# Editing a minibinder against a tail protein

A phenylalanine on one helix of the target, a tail protein, was the most distinctive residue of this site, its ring set among hydrophobic, polar and charged neighbours. The binder was a helical miniprotein of 81 residues. Every structure and every change in binding described here came from prediction, and none was measured.

Target sequence: MSNLMIQIHSPSHLVAVIQGLAVGSFEKRYGAMKTADVVNIFAFVTQDLTPEQLVVGINTMANKGFCPDAALFRRWCLGLASFSHDDTISDSYRGKSGALGNILKWIAHPKNTVITVAEKQAYDATYHLWQDIKSEHDKWRAENAFKDEYELIVNRFVKDGITCQVYTPPPAIENKPNDEHWPVSKDRQDEIFATLGKITGRLV

Starting binder: SPQYNEDDEELLDMMEVFMQVLRDVLDEQPDIPFEDLAAEVRRRLRERYGFDERQADYSERFLRNRFGDMTARELRALLRQ

Predicted complex (target, then binder):
């Protein structure tokens, strides 16, 4: 829990403190903007706030550890940090490279790998590319398409306030247990696994 | 309630419109006296962009408090950096 005692004297000082507390994410969010424009944005959205409210916003930011946009910072100043969807929900999802690694493990070992709903949807959206891997180029195409689809799906889920959820396959209605009952045939799984086996040694 | 999210988006939208209107007036009238600048920015916000009186007051107060000690030429130069 952070309890910083910084008093804010001006909008320029506010931005300097935000930058100092979140250097990397500040540069990522605002590094392409003129400093004066960033200062004016923060000044505009906080002009009616008290110094005490600004301190609450700063302490909230110190606890969360990233640079907010100006609207989110205002929410923090008003004590609304518990209602922020973006910083809590986005942290529940793997990055696209980790998701790719997880989906590759799942393709090879579908019963022994837990995947997420977002990962399953990205695989389904690119299913046809996974079926025709005959070359390194085909593999790269499938992997890149999966990563692109995964980012789009996660961005949609984050916008809709959906936290990361584990994928649960539908139950088999005929109730004959088959530990090889997976989205692709066993022969097809073996083809994919043999192709990916030459490449998966680079997964982190 | 989603009203907090809508209020936050409204403020960012207001800022974008306000700054564009301010730049437009300064580009058209680079020697405009401050009181005429404030009146014209307020008029455009109200008449062209649908700002209500509270939104216009919020924007005008910002203009006065942040830039009220500057000439139009100084402000234009600052915003063009």
């Amino acid at each position: 829990m952070s309890n910083l005692m910084i008093q804010i004297h001006s909008p320029s000082h506010l931005v300097a403190v935000i930058q100092g507390l979140a250097v990397g994410s500040f540069e990522k969010r605002y590094g392409a903007m003129k400093t004066a424009d960033v200062v004016n944005i923060f000044a505009f959205v906080t002009q009616d706030l008290t110094p005490e409210q600004l301190v609450v916003g700063i302490n909230t930011m110190a606890n969360k550890g990233f640079c907010p946009d100006a609207a989110l910072f205002r929410r923090w100043c008003l004590g609304l940090a518990s209602f922020s969807h973006d910083d809590t929900i986005s942290d529940s999802y793997r990055g696209k490279s980790g998701a790719l690694g997880n989906i590759l493990k799942w393709i090879a070992h579908p019963k022994n790998t837990v995947i997420t709903v977002a990962e399953k949807q990205a695989y389904d959206a690119t299913y046809h590319l996974w079926q025709d891997i005959k070359s390194e180029h085909d593999k790269w195409r499938a992997e890149n398409a999966f990563k692109d689809e995964y980012e789009l799906i996660v961005n949609r889920f984050v916008k809709d306030g959906i936290t990361c959820q584990v994928y649960t396959p539908p139950p088999a209605i005929e109730n004959k247990p088959n530990d090889e009952h997976w989205p692709v045939s066993k022969d097809r799984q073996d083809e994919i696994f043999a192709t990916l086996g030459k490449i998966t040694g680079r997964l982190v | 309630s989603p009203q907090y999210n809508e209020d936050d988006e409204e403020l960012l939208d207001m800022m974008e419109v306000f700054m564009q209107v301010l730049r437009d007036v300064l580009d058209e009238q680079p020697d405009i006296p401050f009181e005429d600048l404030a009146a014209e920015v307020r008029r455009r916000l109200r008449e062209r962009y649908g700002f209500d009186e509270r939104q216009a007051d919020y924007s005008e107060r910002f203009l006065r408090n942040r830039f009220g000690d500057m000439t139009a030429r100084e402000l234009r130069a600052l915003l063009r950096q």

At the start, that phenylalanine, F44, lay against M14, M15 and F18 from binder helix 1 and Y58 and F62 from helix 3. Binder residues D8, L11 and L12 met an adjoining target patch of A71, R74 and R75. Each mutant was made from the running best and compared with it.

## 1. E6F

Binder E6, in the loop before helix 1, had no lasting contact with the target. With E6F, the ranking was essentially unchanged, and the start remained the running best. The ring found no steady partner either, which probably explained the indifference, although the pose shifted and binder L11 reached target F44.

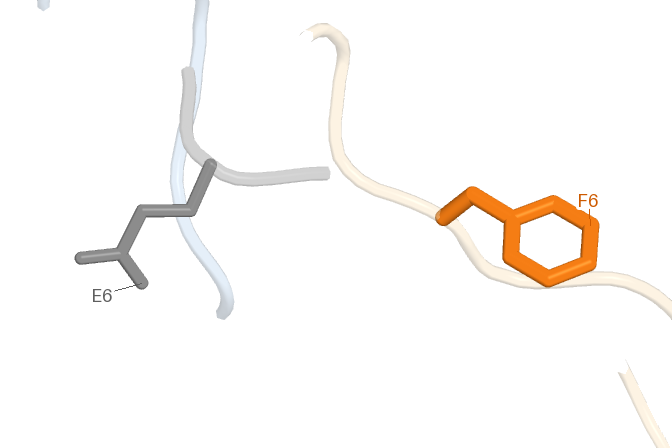
The E6F edit, with the old side chain gray and the new one orange; target residues, blue in the close-ups, are here too distant to be drawn. Here and below, any dashes link polar atoms that lie close in one sampled model; the discussion ignores those that don't recur across predictions.

## 2. S59Y

S59Y put a tyrosine on binder helix 3, where serine had only grazed target F44. The modelled interface deteriorated sharply, and the edit was dropped. No reliable pose emerged. A bulky ring may have crowded the binder side chains already gathered around F44.

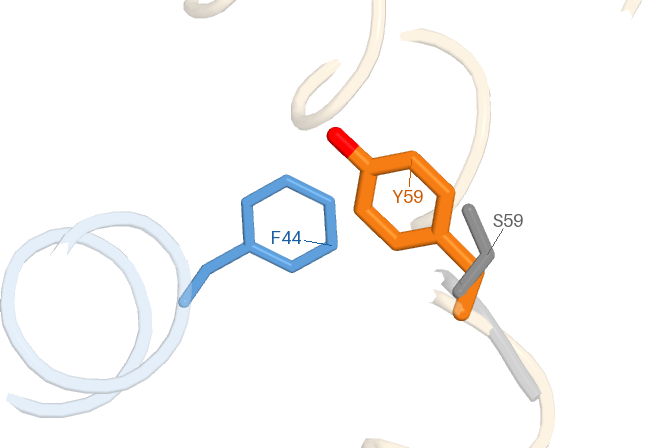
S59Y overlaid on the running best's pose, with target F44.

## 3. L11F

Binder L11, on helix 1, rested against target R74, and L11F exchanged its branched side chain for a ring. This mutant ranked far lower, so leucine stayed. The binder could not be placed with confidence. Since both residues are hydrophobic, size or shape was the likelier problem.

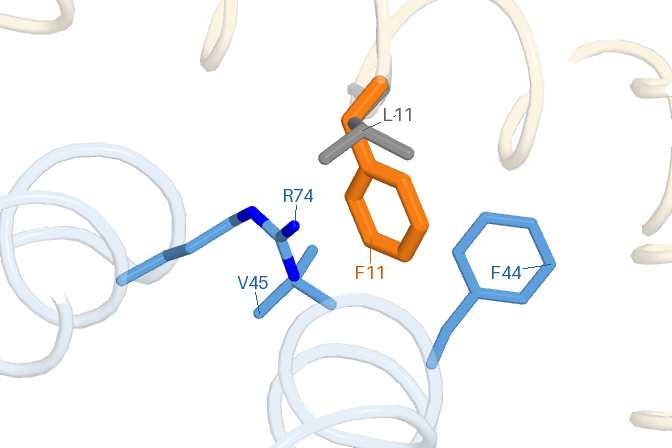
L11F on the earlier pose, beside target F44, V45 and R74.

## 4. S59A

S59A removed the hydroxyl from binder S59, at the fringe of target F44. The result ranked far below the running best and was set aside, with its pose uncertain. As both a larger and a smaller residue had fared badly, crowding could not be the whole explanation. Serine may have offered a useful combination of small size and polarity, though its target contacts did not show how.

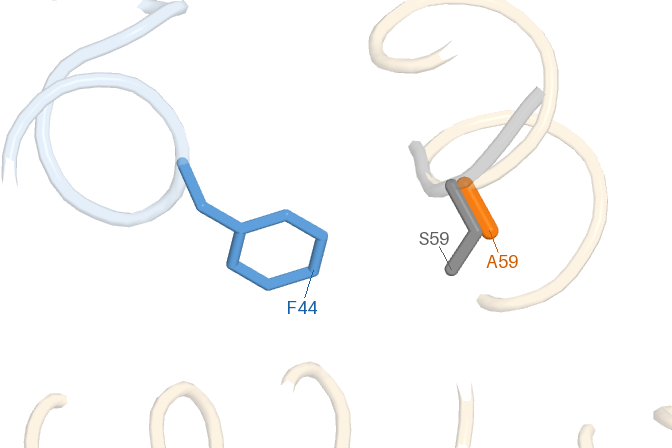
S59A and target F44, shown in the running best's pose.

## 5. R66T

R66 on binder helix 3 donated a hydrogen bond to target N40. Shortening it through R66T made the modelled interface deteriorate greatly, and arginine was retained. There was no dependable pose to inspect. Threonine probably could not span the distance to N40, and its branched side chain is also less suited to a helix.

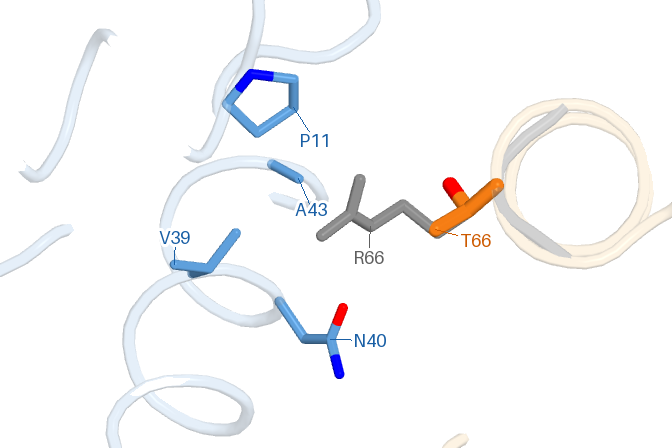
R66T superimposed on the earlier pose, with target P11, V39, N40 and A43.

## 6. L11D

L11D placed a short acidic side chain where the binder's leucine had leaned on target R74. The mutant ranked much lower and was discarded. A salt bridge was conceivable, but no convincing complex formed in the model. Leucine had presumably covered the nonpolar part of the arginine, a job poorly suited to a carboxylate that prefers water.

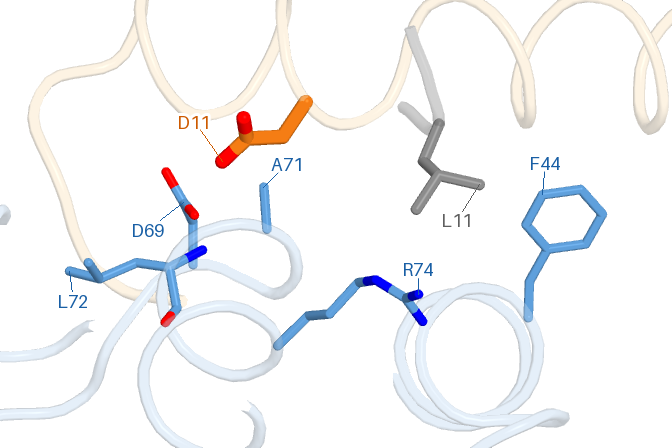
L11D on the earlier pose, among target F44, D69, A71, L72 and R74.

## 7. M15H

Binder M15 reached from helix 1 to target N40, I41 and F44, and M15H replaced it with histidine. A large deterioration of the modelled interface followed, so the edit was not kept. The docking became uncertain. Burying the polar nitrogens of histidine against I41 and F44 was a plausible cost.

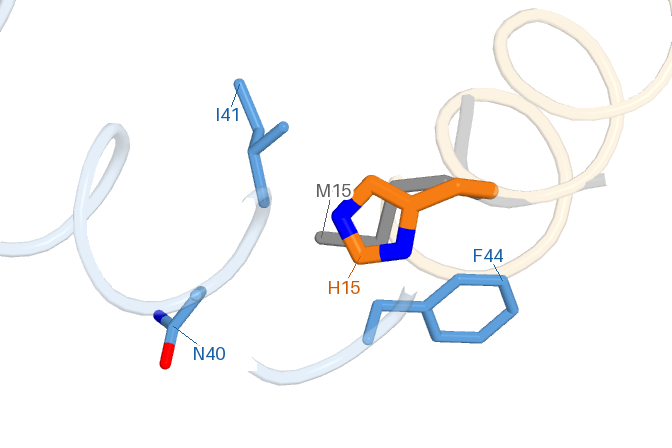
M15H overlaid on the earlier pose, with target N40, I41 and F44.

## 8. Q81Y

Q81Y changed the binder's C-terminal residue, whose backbone formed a hydrogen bond with target K34. It ranked far lower, leaving glutamine in place, and gave no trustworthy pose. The contacts did not explain this, since tyrosine offers the same backbone.

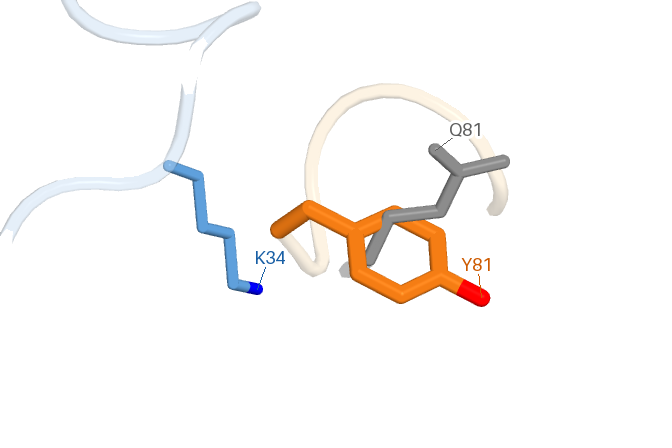
Q81Y and target K34, viewed in the running best's pose.

## 9. F67A

F67 on binder helix 3 made only glancing contact with target N40. When F67A cut the side chain to a methyl group, the modelled interface deteriorated severely, and the edit was rejected. The binder's placement was unresolved. So slight a contact hardly accounted for the loss; the ring may instead have supported the binder's own fold.

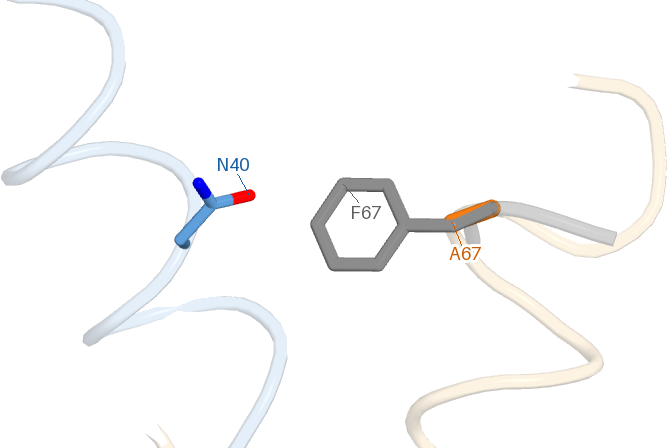
F67A set onto the earlier pose, near target N40.

## 10. L11E

L11E offered target R74 an acid with more reach than aspartate, in place of the binder leucine lying against it. This mutant ranked far beneath the start, which remained the running best. Again the pose was unreliable. The extra length brought no rescue, suggesting that nonpolar packing mattered more here than complementary charge.

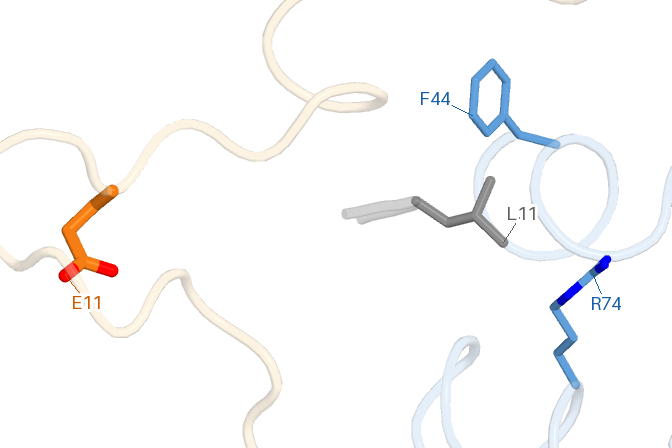
L11E on the earlier pose, with target F44 and R74.

## 11. M15F

M15F substituted a phenyl ring for the flexible binder methionine that touched target N40, I41 and F44. The modelled interface improved greatly, and this mutant became the running best. F15 met the same target residues, while binder F18 eased away from F44. The gain therefore seemed to come from a better fit to existing partners: a broad, rigid, nonpolar face could cover them without the polarity of histidine.

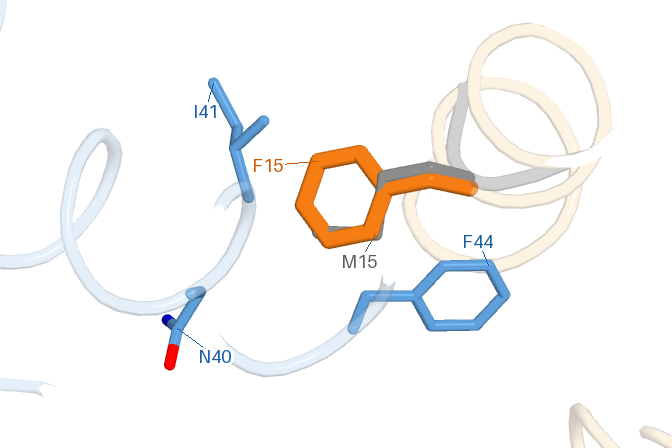
M15F with target N40, I41 and F44, the old binder overlaid on the new pose.

## 12. F18S

In the running best, F18 on binder helix 1 only brushed target F44. F18S made it small and polar. The mutant ranked much lower and was abandoned, with no well-defined pose. Despite its light contact, the ring may have braced the binder's helices or helped shield F44 from water.

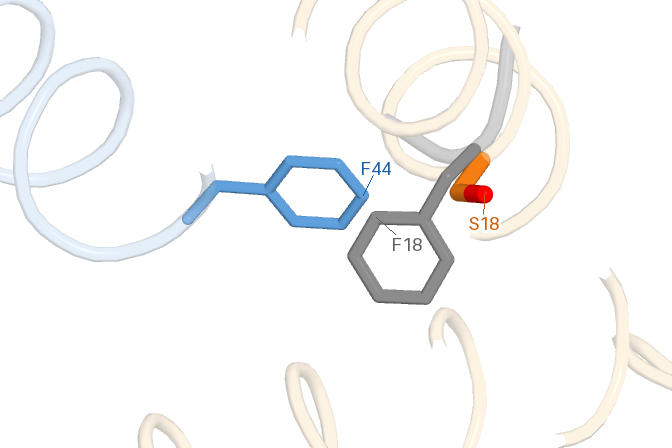
F18S placed on the running best's pose, beside target F44.

## 13. E9Y

Binder E9, on helix 1, lay just within reach of target A71, K96 and S97. E9Y ranked about level with the running best and was not carried forward. In a shifted pose, tyrosine hydrogen-bonded to target D69 and settled against A71. Binder N65 also met target H181, and binder R66 met target A43 and P177. These additions brought no clear predicted benefit, perhaps because the rearrangement had offsetting costs.

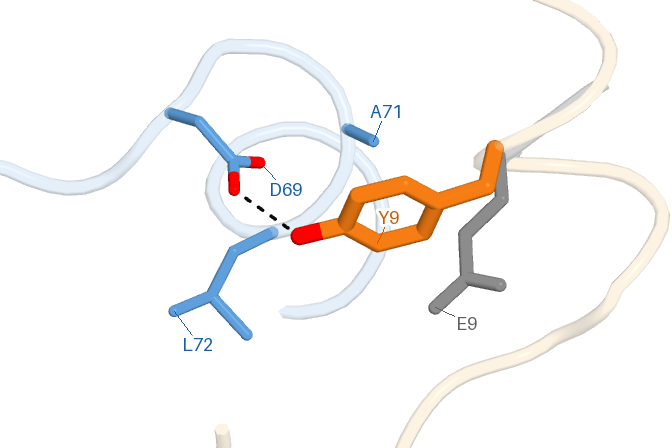
E9Y with target D69, A71 and L72, the old binder superimposed on the new pose.

## 14. D8G

By this point D8, on binder helix 1, lay against target R74 and R75 and formed a salt bridge with R74. D8G removed its side chain. The mutant ranked higher and became the running best, now D8G/M15F. Glycine only skimmed target A71 and R74, but the pose shifted: binder L11 and F18 closed onto target F44, and binder L12 onto V45. Losing the side chain may have let the helix seat itself more closely, gaining hydrophobic packing worth more than the salt bridge.

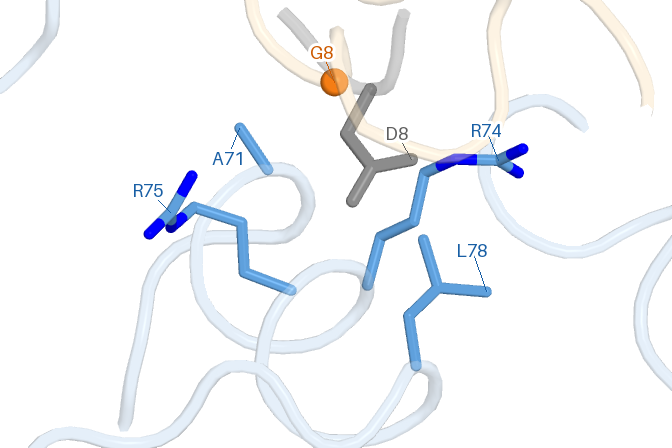
D8G beside target A71, R74, R75 and L78.

## 15. L11Y

Binder L11 now nestled against target F44, V45 and R74. With L11Y, the modelled interface deteriorated steeply, and leucine was kept. Tyrosine held on to V45 and R74 in an altered pose but lost F44, and binder L12 parted from V45. Together with the other edits here, this suggested a space suited to a compact aliphatic group and unsuited to rings or acids.

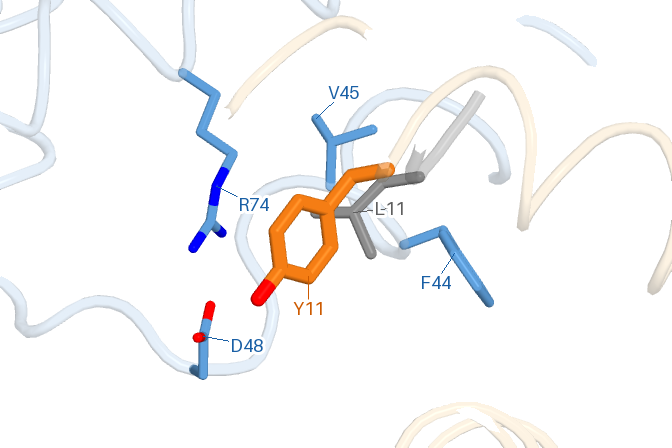
L11Y among target F44, V45, D48 and R74.

## 16. F15L

F15L swapped the binder ring covering target N40, I41 and F44 for a smaller, branched hydrophobe. It ranked far lower, and the running best stood. The binder moved, leaving leucine in only faint contact with target L196. Binder L12 lost target A71 and binder F18 lost F44, although binder E9 escaped the like charge of target D69. Hydrophobicity alone seemed insufficient, as leucine lacks both the reach of methionine and the flat face of phenylalanine.

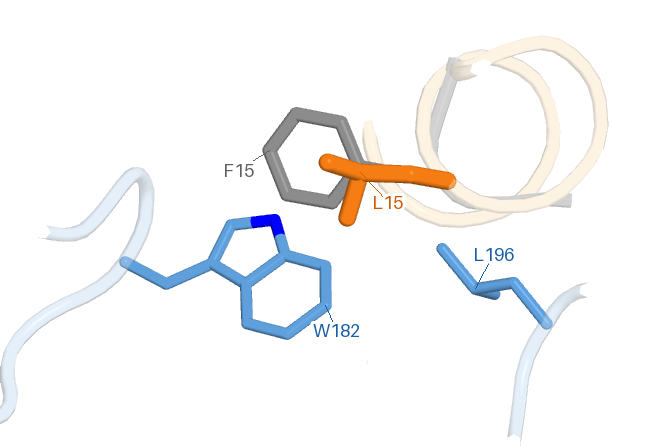
F15L with target W182 and L196, the old binder overlaid on the new pose.

## The best design and what the predictions favored

The best design overall was D8G/M15F, which ranked far higher than the start and had a confidently predicted interface.

Final binder: SPQYNEDGEELLDMFEVFMQVLRDVLDEQPDIPFEDLAAEVRRRLRERYGFDERQADYSERFLRNRFGDMTARELRALLRQ

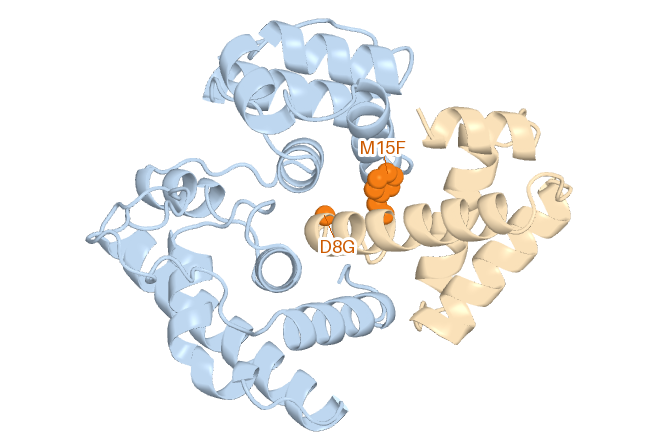
The whole final complex, with the target pale blue, the binder pale orange and the edited positions of D8G/M15F as orange spheres.

Above all, the predictions favored a hydrophobic enclosure for target F44, built from binder L11, M14, F15, F18, Y58 and F62. Phenylalanine was the best residue tried at position 15, spanning target N40, I41 and F44. Leucine was best at 11, against target F44, V45 and R74, with binder L12 alongside on V45 and A71. At position 8, glycine was preferred to a salt-bridging aspartate.

Polar contacts bordered this core. Binder R66 hydrogen-bonded to target N40, Y58 to target D48 and the F44 backbone, and the backbones of Y58 and F62 to target Q47, while binder E16 paired with target K105. Binder L12, M14, E16, Y58 and F62 were never varied, so their roles rested on modelled contacts alone.

The predictions also favored keeping binder F18, S59, F67 and Q81, even where their contacts looked minor. They disfavored acids or aromatic rings at 11, histidine or leucine at 15, and threonine at 66, and gave no clear reward for an aromatic residue at 6 or 9.